Engineer: The target is a carboxymuconolactone decarboxylase family protein: MHANRPFIDKANPEIYKAAVTAAQTTRKAAVAAGLDVALIELVNSRVSQMNRCHTCLSIHVPAARKAGVDQLKLDILSAWRHAEIFSDVERSALLLAESLTDLSVPVDHEAVAAEVGQHLSTEQISAIEWVVTLINAFNRISIASNHPTVGGKQLAAMLAAGGGAPPSSGGSAAASGGGSTSGGSAGTRAAEG

The starting minibinder is: SNYEELERLAEELMEAVDDPGEDDVRDIVSYNGNSLYEDPPSDYDKIRQELRKDVEDLVDDPEKVEEVVEKFNAIADFLESQ

This is the structural model for those sequences.
């Protein structure tokens, strides 16, 4: 796991911390625009699926559930286009998320804006686009930093394991690898807020 | 056991930052928490100071700052005492 390459969060702490601050500013703008946390976490979860960020999924899917997103919605999120259970507001946010995440497909941004504008204010559209931009960045930060699978209780357990080797082995300290607890991959939480 | 105590302390810390929309605070806590396990171990006083500064930069509510800092420092104190 330690291939002598620096993890980008630890290699450039000021850049990483500036990104966390930008994510916080983005979250404040989204809340000020009237977006609820459930919608923001739904968007974070979908973008993390598209980029295959295991760390960010392990954080944002549970966070979405705690914010009130129905478990069924989370189970079928990748099929949202066909699924009738998503509201028009949710579908609008997911459309924005996908249009700014998969850049390999040309998008008519005017048509997208017209469609989502039926359900979202201009301020809400801008805030969602910033949320999407930041979660895309944090997916990359987590992947480039080799962040592990985490979640609220799983992250706590990993912190405990790093400090508390199983009594019989004595050598488990080698398993604690610094990058695994740098939860910087949880930066997608920060992009949401 | 030492492992069980650390697990309890870490769980309490993570629950303090477990509210939806606290990703920034959780990220900073995890980032600074990783420093507690570097080889060789980092200066625990420096880690405590950096954690407080990082949380104060993100969190406006002084009561929330103290809650997060107190719970993080409990882990640092426990590890330092080993």
């Amino acid at each position: 796991m330690h291939a002598n390459r620096p993890f980008i969060d630890k290699a450039n702490p000021e850049i990483y911390k500036a990104a966390v601050t930008a994510a916080q500013t983005t979250r404040k703008a989204a809340v000020a625009a009237g977006l609820d946390v459930a919608l923001i976490e739904l968007v974070n979860s979908r973008v993390s699926q598209m980029n295959r960020c295991h760390t960010c999924l392990s954080i944002h899917v549970p966070a979405a559930r705690k914010a009130g997103v129905d478990q069924l919605k989370l189970d079928i999120l990748s099929a949202w286009r066909h699924a009738e259970i998503f509201s028009d507001v949710e579908r609008s946010a997911l459309l924005l998320a996908e249009s700014l995440t998969d850049l390999s497909v040309p998008v008519d941004h005017e048509a997208v804006a017209a469609e989502v504008g039926q359900h979202l204010s201009t301020e809400q559209i801008s805030a969602i686009e910033w949320v999407v931009t930041l979660i895309n960045a944090f997916n990359r930060i987590s992947i480039a930093s080799n962040h592990p699978t985490v979640g609220g209780k799983q992250l706590a357990a990993m912190l405990a394991a790093g400090g508390g080797a199983p009594p019989s082995s004595g050598g488990s300290a080698a398993a604690s690898g610094g990058g695994s607890t740098s939860g910087g991959s949880a930066g997608t939480r920060a992009a949401e807020g | 056991s030492n492992y069980e105590e650390l697990e309890r302390l870490a769980e309490e810390l993570m629950e303090a930052v477990d509210d939806p929309g606290e990703d920034d605070v959780r990220d900073i806590v995890s980032y600074n928490g990783n420093s507690l396990y570097e080889d060789p171990p980092s200066d625990y006083d420096k880690i405590r100071q950096e954690l407080r500064k990082d949380v104060e930069d993100l969190v406006d509510d002084p009561e929330k700052v103290e809650e997060v800092v107190e719970k993080f420092n409990a882990i640092a104190d426990f590890l330092e005492s080993q």

How does it sit?

Analyst: Structures and binding changes here are all computed, not measured. Binder helix 1 lies against target Leu155 to Ala161, while helices 2 and 3 meet the target's Lys10 to Gln24 stretch. Each variant is compared with the reference, the best design so far.

Engineer: Verdict on Val17→Trp with Gly21→Glu?

Analyst: Predicted to be strongly detrimental. Binder Val17, in helix 1, grazes target Arg189, and loop residue Gly21 makes a backbone hydrogen bond to target Arg27. The variant cannot be placed reliably. The loop may need glycine's flexibility, but either substitution could be responsible.

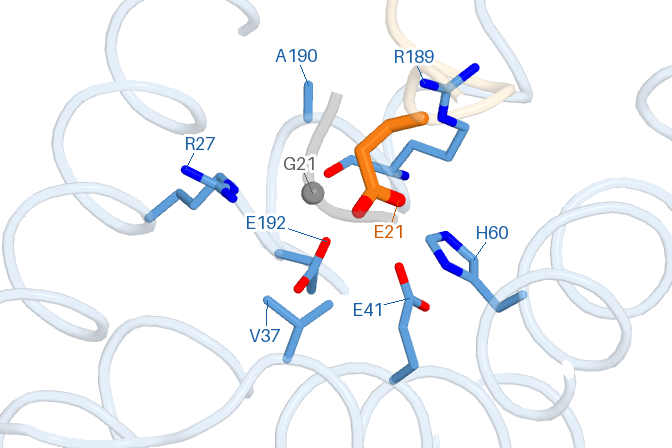
Gly21→Glu overlaid on the reference pose near target Arg27 and Glu41, with the old residue gray, the new orange and the target blue. The close-ups each come from a single predicted structure, whose polar contacts are dashed; a bond that most other predictions lack is treated as absent in the text.

Engineer: Would Glu22→Asn hurt the binder's grip?

Analyst: Yes, predicted binding weakens sharply. This binder loop residue only brushes target Arg189, so its contacts don't explain why the docking becomes uncertain.

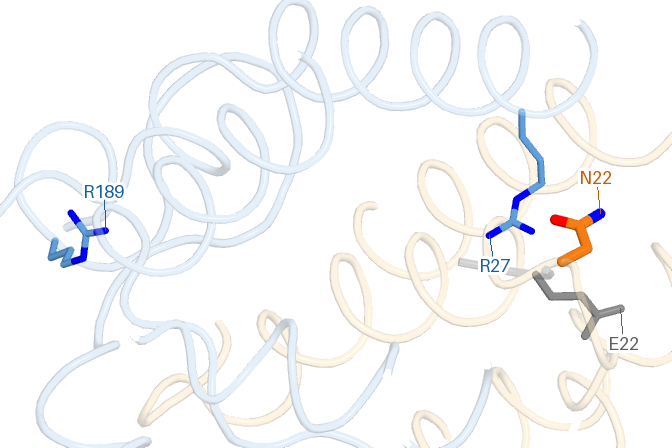
Glu22→Asn beside target Arg27 and Arg189.

Engineer: Any binding penalty from Asp54→Leu with Leu58→Phe?

Analyst: Yes, a large predicted one, with no dependable pose. In binder helix 3, Asp54 forms a salt bridge with target Lys17, and Leu58 rests against target Val20 and Gln24. Lost charge, added bulk or both may be to blame.

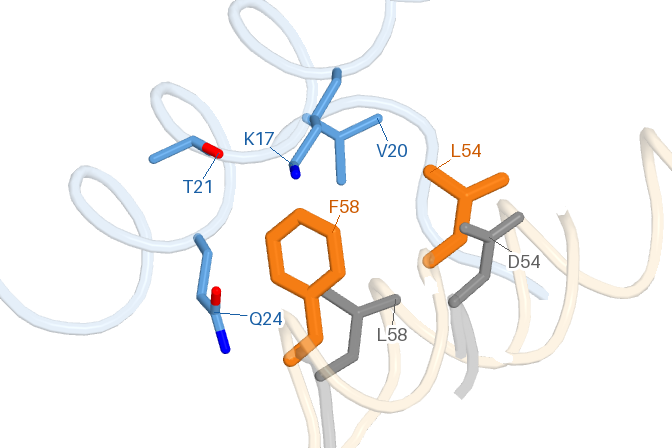
Asp54→Leu and Leu58→Phe with target Lys17, Val20 and Gln24.

Engineer: Verdict on Asp60→Ala?

Analyst: Detrimental, as modelled. Binder loop residue Asp60 has only marginal contact with target Lys28, too little to explain the variant's uncertain placement.

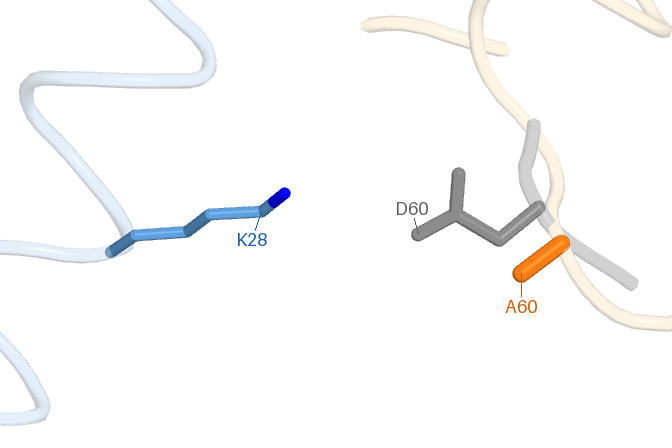
Asp60→Ala near target Lys28.

Engineer: Would Glu11→Leu loosen the binder's hold?

Analyst: Yes, considerably, the prediction says. Glu11, in binder helix 1, skims target Lys153 and Ala156, and the variant has no clear pose. Losing attraction to the lysine might matter, but the contacts are thin evidence.

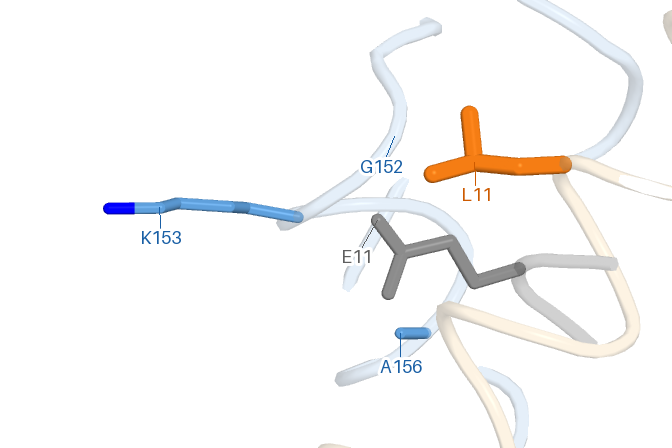
Glu11→Leu with target Gly152, Lys153 and Ala156.

Engineer: Any penalty from Arg26→Glu with Leu79→Gln?

Analyst: Yes, a penalty is predicted. Arg26, in binder helix 2, lies against the similarly charged target Arg189, while Leu79, in helix 4, has no consistent partner. Charge reversal looks helpful, yet the pose becomes doubtful. These contacts don't say why.

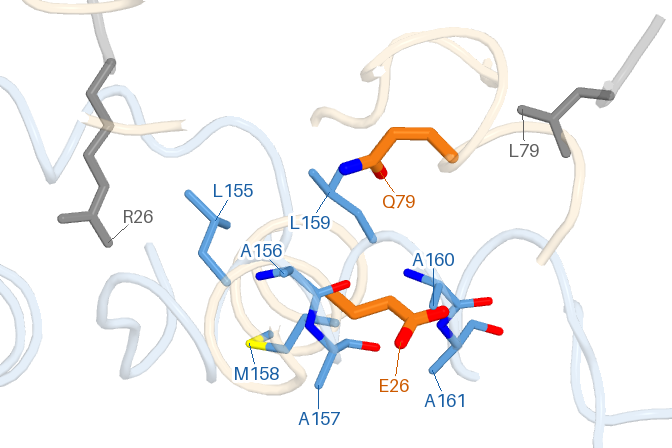
Arg26→Glu and Leu79→Gln overlaid on the reference pose, with target Leu155 to Ala161.

Engineer: Verdict on Tyr3→Ser with Leu58→His?

Analyst: Very detrimental in the prediction, with no settled placement. Tyr3, in binder helix 1, covers target Ala160 and Ala161, and binder Leu58 covers target Val20. Either substitution plausibly sacrifices nonpolar packing.

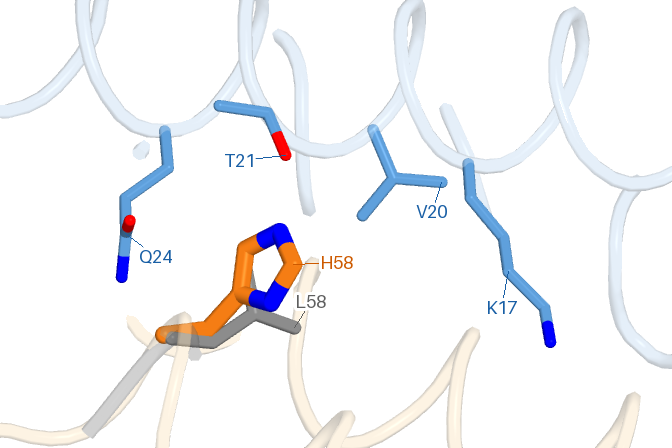
Leu58→His overlaid on the reference pose near target Val20 and Gln24.

Engineer: Would Asp27→Arg hurt the grip?

Analyst: No, predicted binding improves greatly. In binder helix 2, Asp27 touches target Gly187. Arginine instead hydrogen-bonds to target His60 and lies against Phe138, probably because its long chain offers both packing surface and a hydrogen-bonding tip.

The pose shifts too: binder Tyr3 and Leu6 gain target Ala156, and binder Asp23 leaves target Arg189 and the like-charged Glu192. This variant becomes the reference.

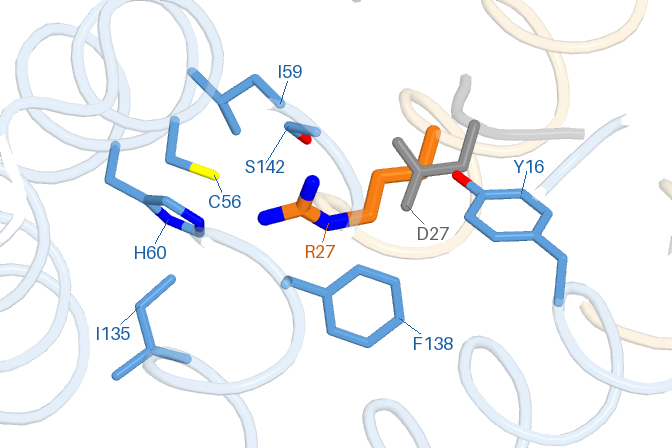
Asp27→Arg with target Ile59, His60 and Phe138.

Engineer: Any penalty from Leu36→Ala?

Analyst: Yes, a heavy one is expected, and the pose is unresolved. Leu36, in binder helix 2, hardly reaches target Leu159, so direct contact explains little. It may support the binder's own fold.

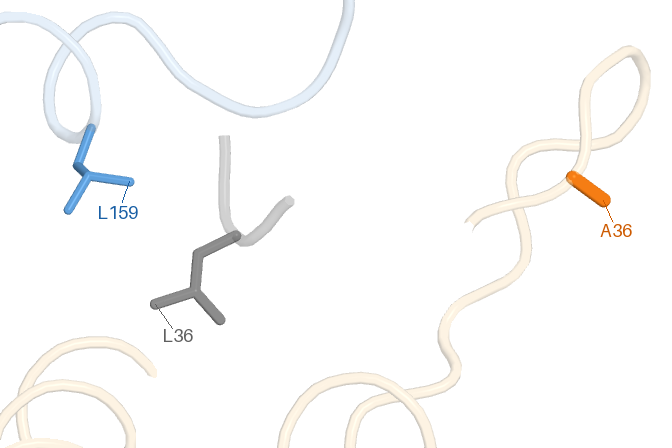
Leu36→Ala overlaid on the reference pose near target Leu159.

Engineer: Verdict on Arg27→His with Tyr37→Asp?

Analyst: Severely detrimental, as computed, with no reliable docking. Histidine may be too short to replace arginine at target His60. Aspartate removes the helix 2 ring that lies along target Met158 and Gly162, along with tyrosine's hydrogen bond to the target's Ala165 backbone. The effects can't be separated.

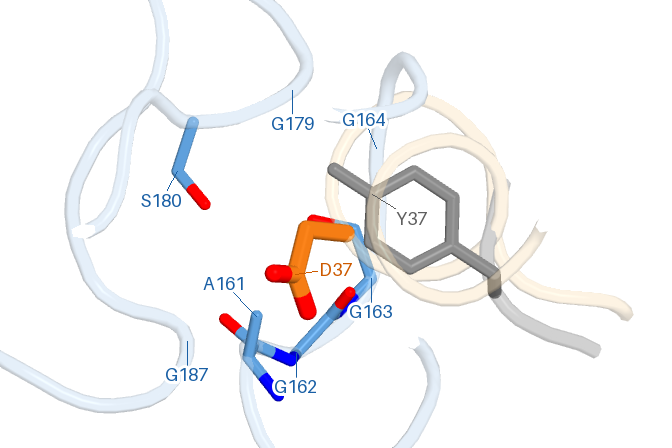
Tyr37→Asp overlaid on the reference pose near target Ala161 to Gly164.

Engineer: Would Glu50→Pro weaken binding?

Analyst: Yes, the predicted loss is large, and placement is uncertain. Binder Glu50 forms a salt bridge with target Lys17. Proline removes that charge and, lacking a backbone amide hydrogen, may also distort helix 3.

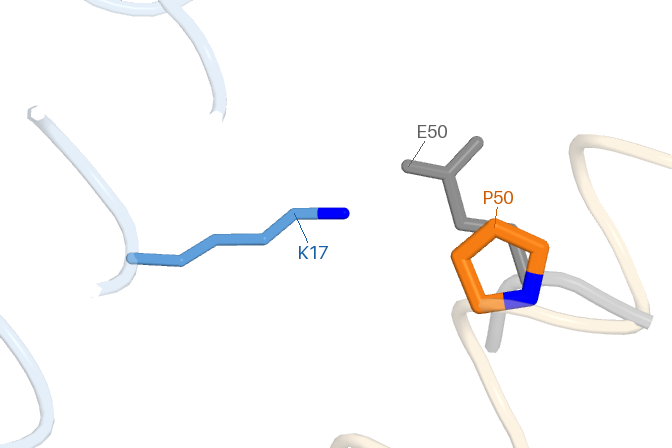
Glu50→Pro overlaid on the reference pose beside target Lys17.

Engineer: Any penalty from Leu58→Ala?

Analyst: Yes, a steep predicted penalty, without a trustworthy pose. Binder Leu58 contacts target Val20 and hydrogen-bonds through its backbone to target Gln24. Alanine is probably too small to cover the valine.

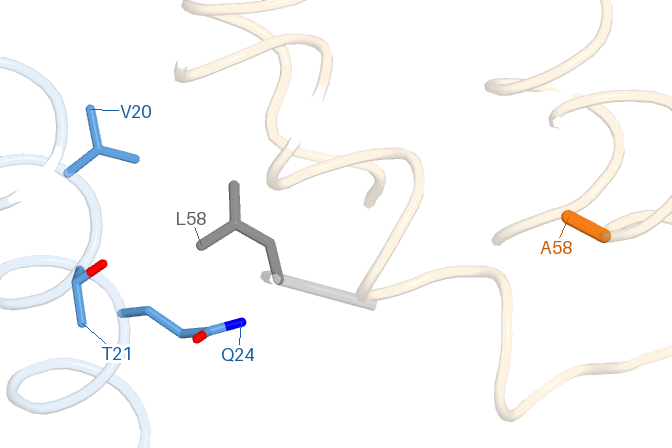
Leu58→Ala overlaid on the reference pose near target Val20 and Gln24.

Engineer: Verdict on Leu58→Asn?

Analyst: Highly detrimental, as modelled. The backbone bond to target Gln24 survives, but the Val20 contact goes and the pose shifts. A new salt bridge from binder Asp60 to target Lys28 doesn't compensate. Together with the alanine variant, this suggests leucine's nonpolar side chain matters.

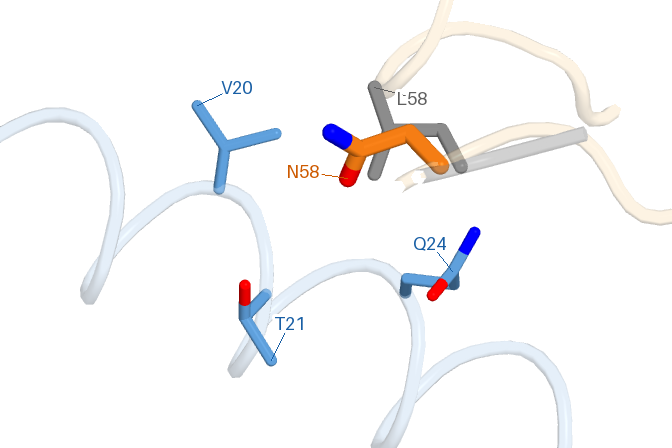
Leu58→Asn with target Val20, Thr21 and Gln24.

Engineer: Would Arg27→Gln with Glu50→Asp hurt the grip?

Analyst: Yes, predicted binding falls a long way. Binder Gln27 keeps target Phe138 but loses the His60 hydrogen bond, and the shorter Asp50 no longer pairs with target Lys17. Reach may matter at either position, or both.

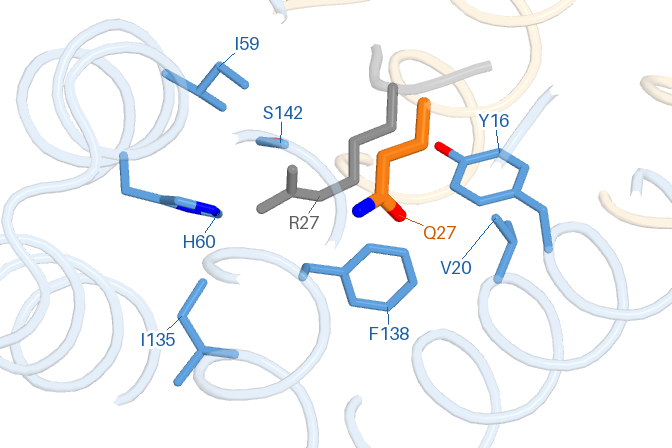
Arg27→Gln with target His60 and Phe138.

Engineer: Any penalty from Asp23→Gln with Asp54→Leu?

Analyst: Yes, a major one is predicted, with no firm pose. Asp23, in binder helix 2, touches target His60 near the like-charged Glu41. Glutamine should ease that repulsion, but leucine forfeits the salt bridge to target Lys17. Both variants containing Asp54→Leu fare badly, though neither isolates it.

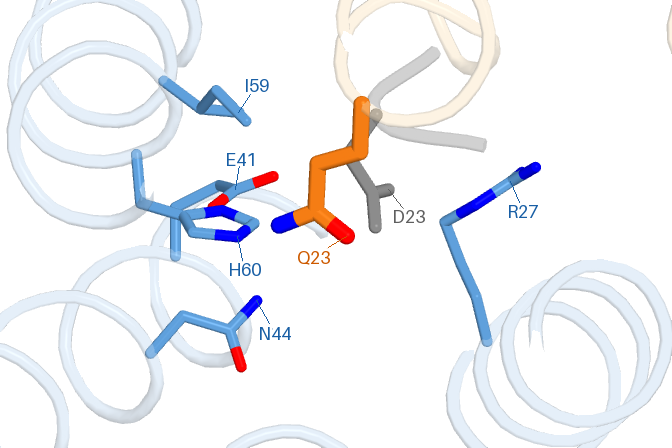
Asp23→Gln overlaid on the reference pose near target Glu41 and His60.

Engineer: Verdict on Asp24→Glu with Ser30→Met?

Analyst: Predicted to be beneficial. Both sit in binder helix 2. Glu24 keeps the salt bridge to target Arg27, gives up a hydrogen bond to target Gln24, and adds packing against Val20 and Ala23. Where binder Ser30 grazes target Val150, methionine settles against Val150 and Leu155. The longer chains probably cover more nonpolar surface, though neither earns sole credit. Both carry into the new reference.

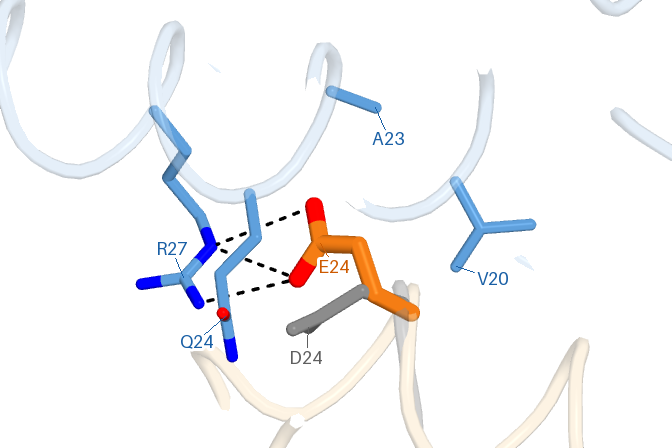
Asp24→Glu with target Val20, Ala23, Gln24 and Arg27.

Engineer: Would Asp39→Ala weaken the hold?

Analyst: No, it is expected to improve it. Binder loop residue Asp39 just brushes target Gly162, and alanine has no lasting contact, so the benefit may be indirect. Binder Met14, Asn34 and Tyr37 gain contacts with target Gly151, Met158 and Gly162, respectively. This becomes the reference.

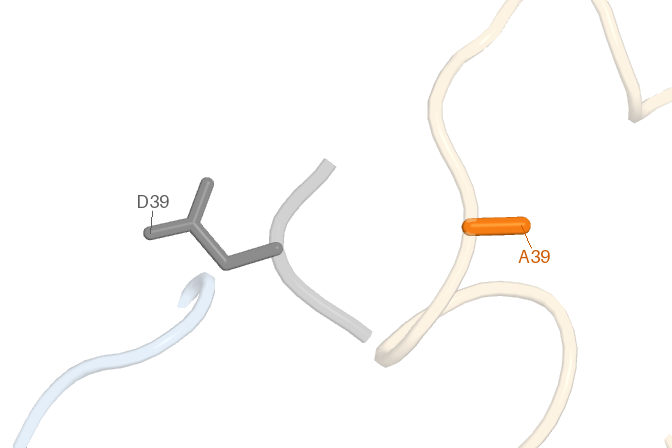
Asp39→Ala, with the previous binder overlaid on the new pose.

Engineer: Any penalty from Met14→Gln with Met30→Ile?

Analyst: Yes, a large computed penalty, with ambiguous docking. Met14, in binder helix 1, meets target Gly151, Gly152 and Leu155, while binder Met30 meets target Val150 and Leu155. Glutamine may be too polar for this patch, or branched isoleucine may fit poorly.

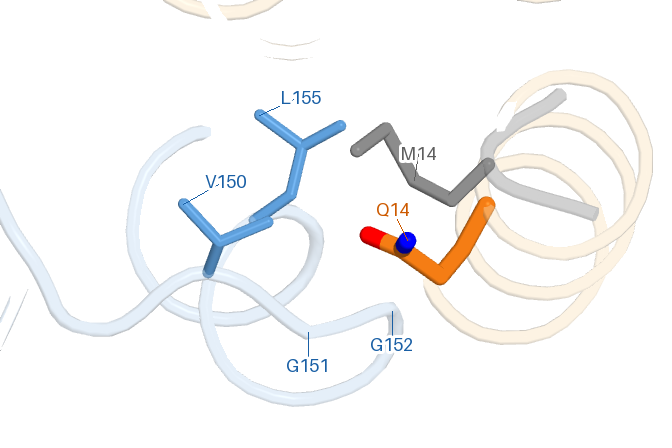
Met14→Gln with target Val150, Gly151, Gly152 and Leu155.

Engineer: Which design ranks best overall?

Analyst: The one carrying Asp24→Glu, Asp27→Arg, Ser30→Met and Asp39→Ala. It has a confidently modelled interface and far better predicted binding than the start: SNYEELERLAEELMEAVDDPGEDEVRRIVMYNGNSLYEAPPSDYDKIRQELRKDVEDLVDDPEKVEEVVEKFNAIADFLESQ

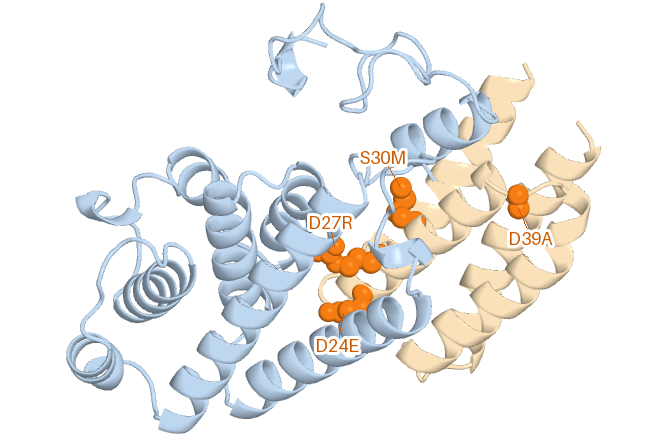
The final complex, target pale blue and binder pale orange, with side chains that differ from the start as orange spheres.

Engineer: What does this target want from a binder?

Analyst: The predictions most clearly favor arginine at binder position 27, reaching target Ile59, His60 and Phe138, and leucine at 58, against target Val20. As a pair, they favor glutamate at 24 for target Arg27 and Val20, and flexible, nonpolar methionine at 30 for target Val150 and Leu155. At 39, alanine beats aspartate.

The modelled interface also rests on binder Tyr3, Leu6, Met14 and Tyr37 covering target Gly151 to Gly163, binder Tyr31 against target Tyr16, and acidic binder Glu50 and Asp54 facing target Lys17, although their individual contributions are less certain.

The predictions argue against small or polar residues at 58, proline at 50, and stripping acids from around target Lys17. They also discourage treating light contacts as expendable: single substitutions at binder Glu11, Glu22, Leu36 and Asp60 all lower predicted binding.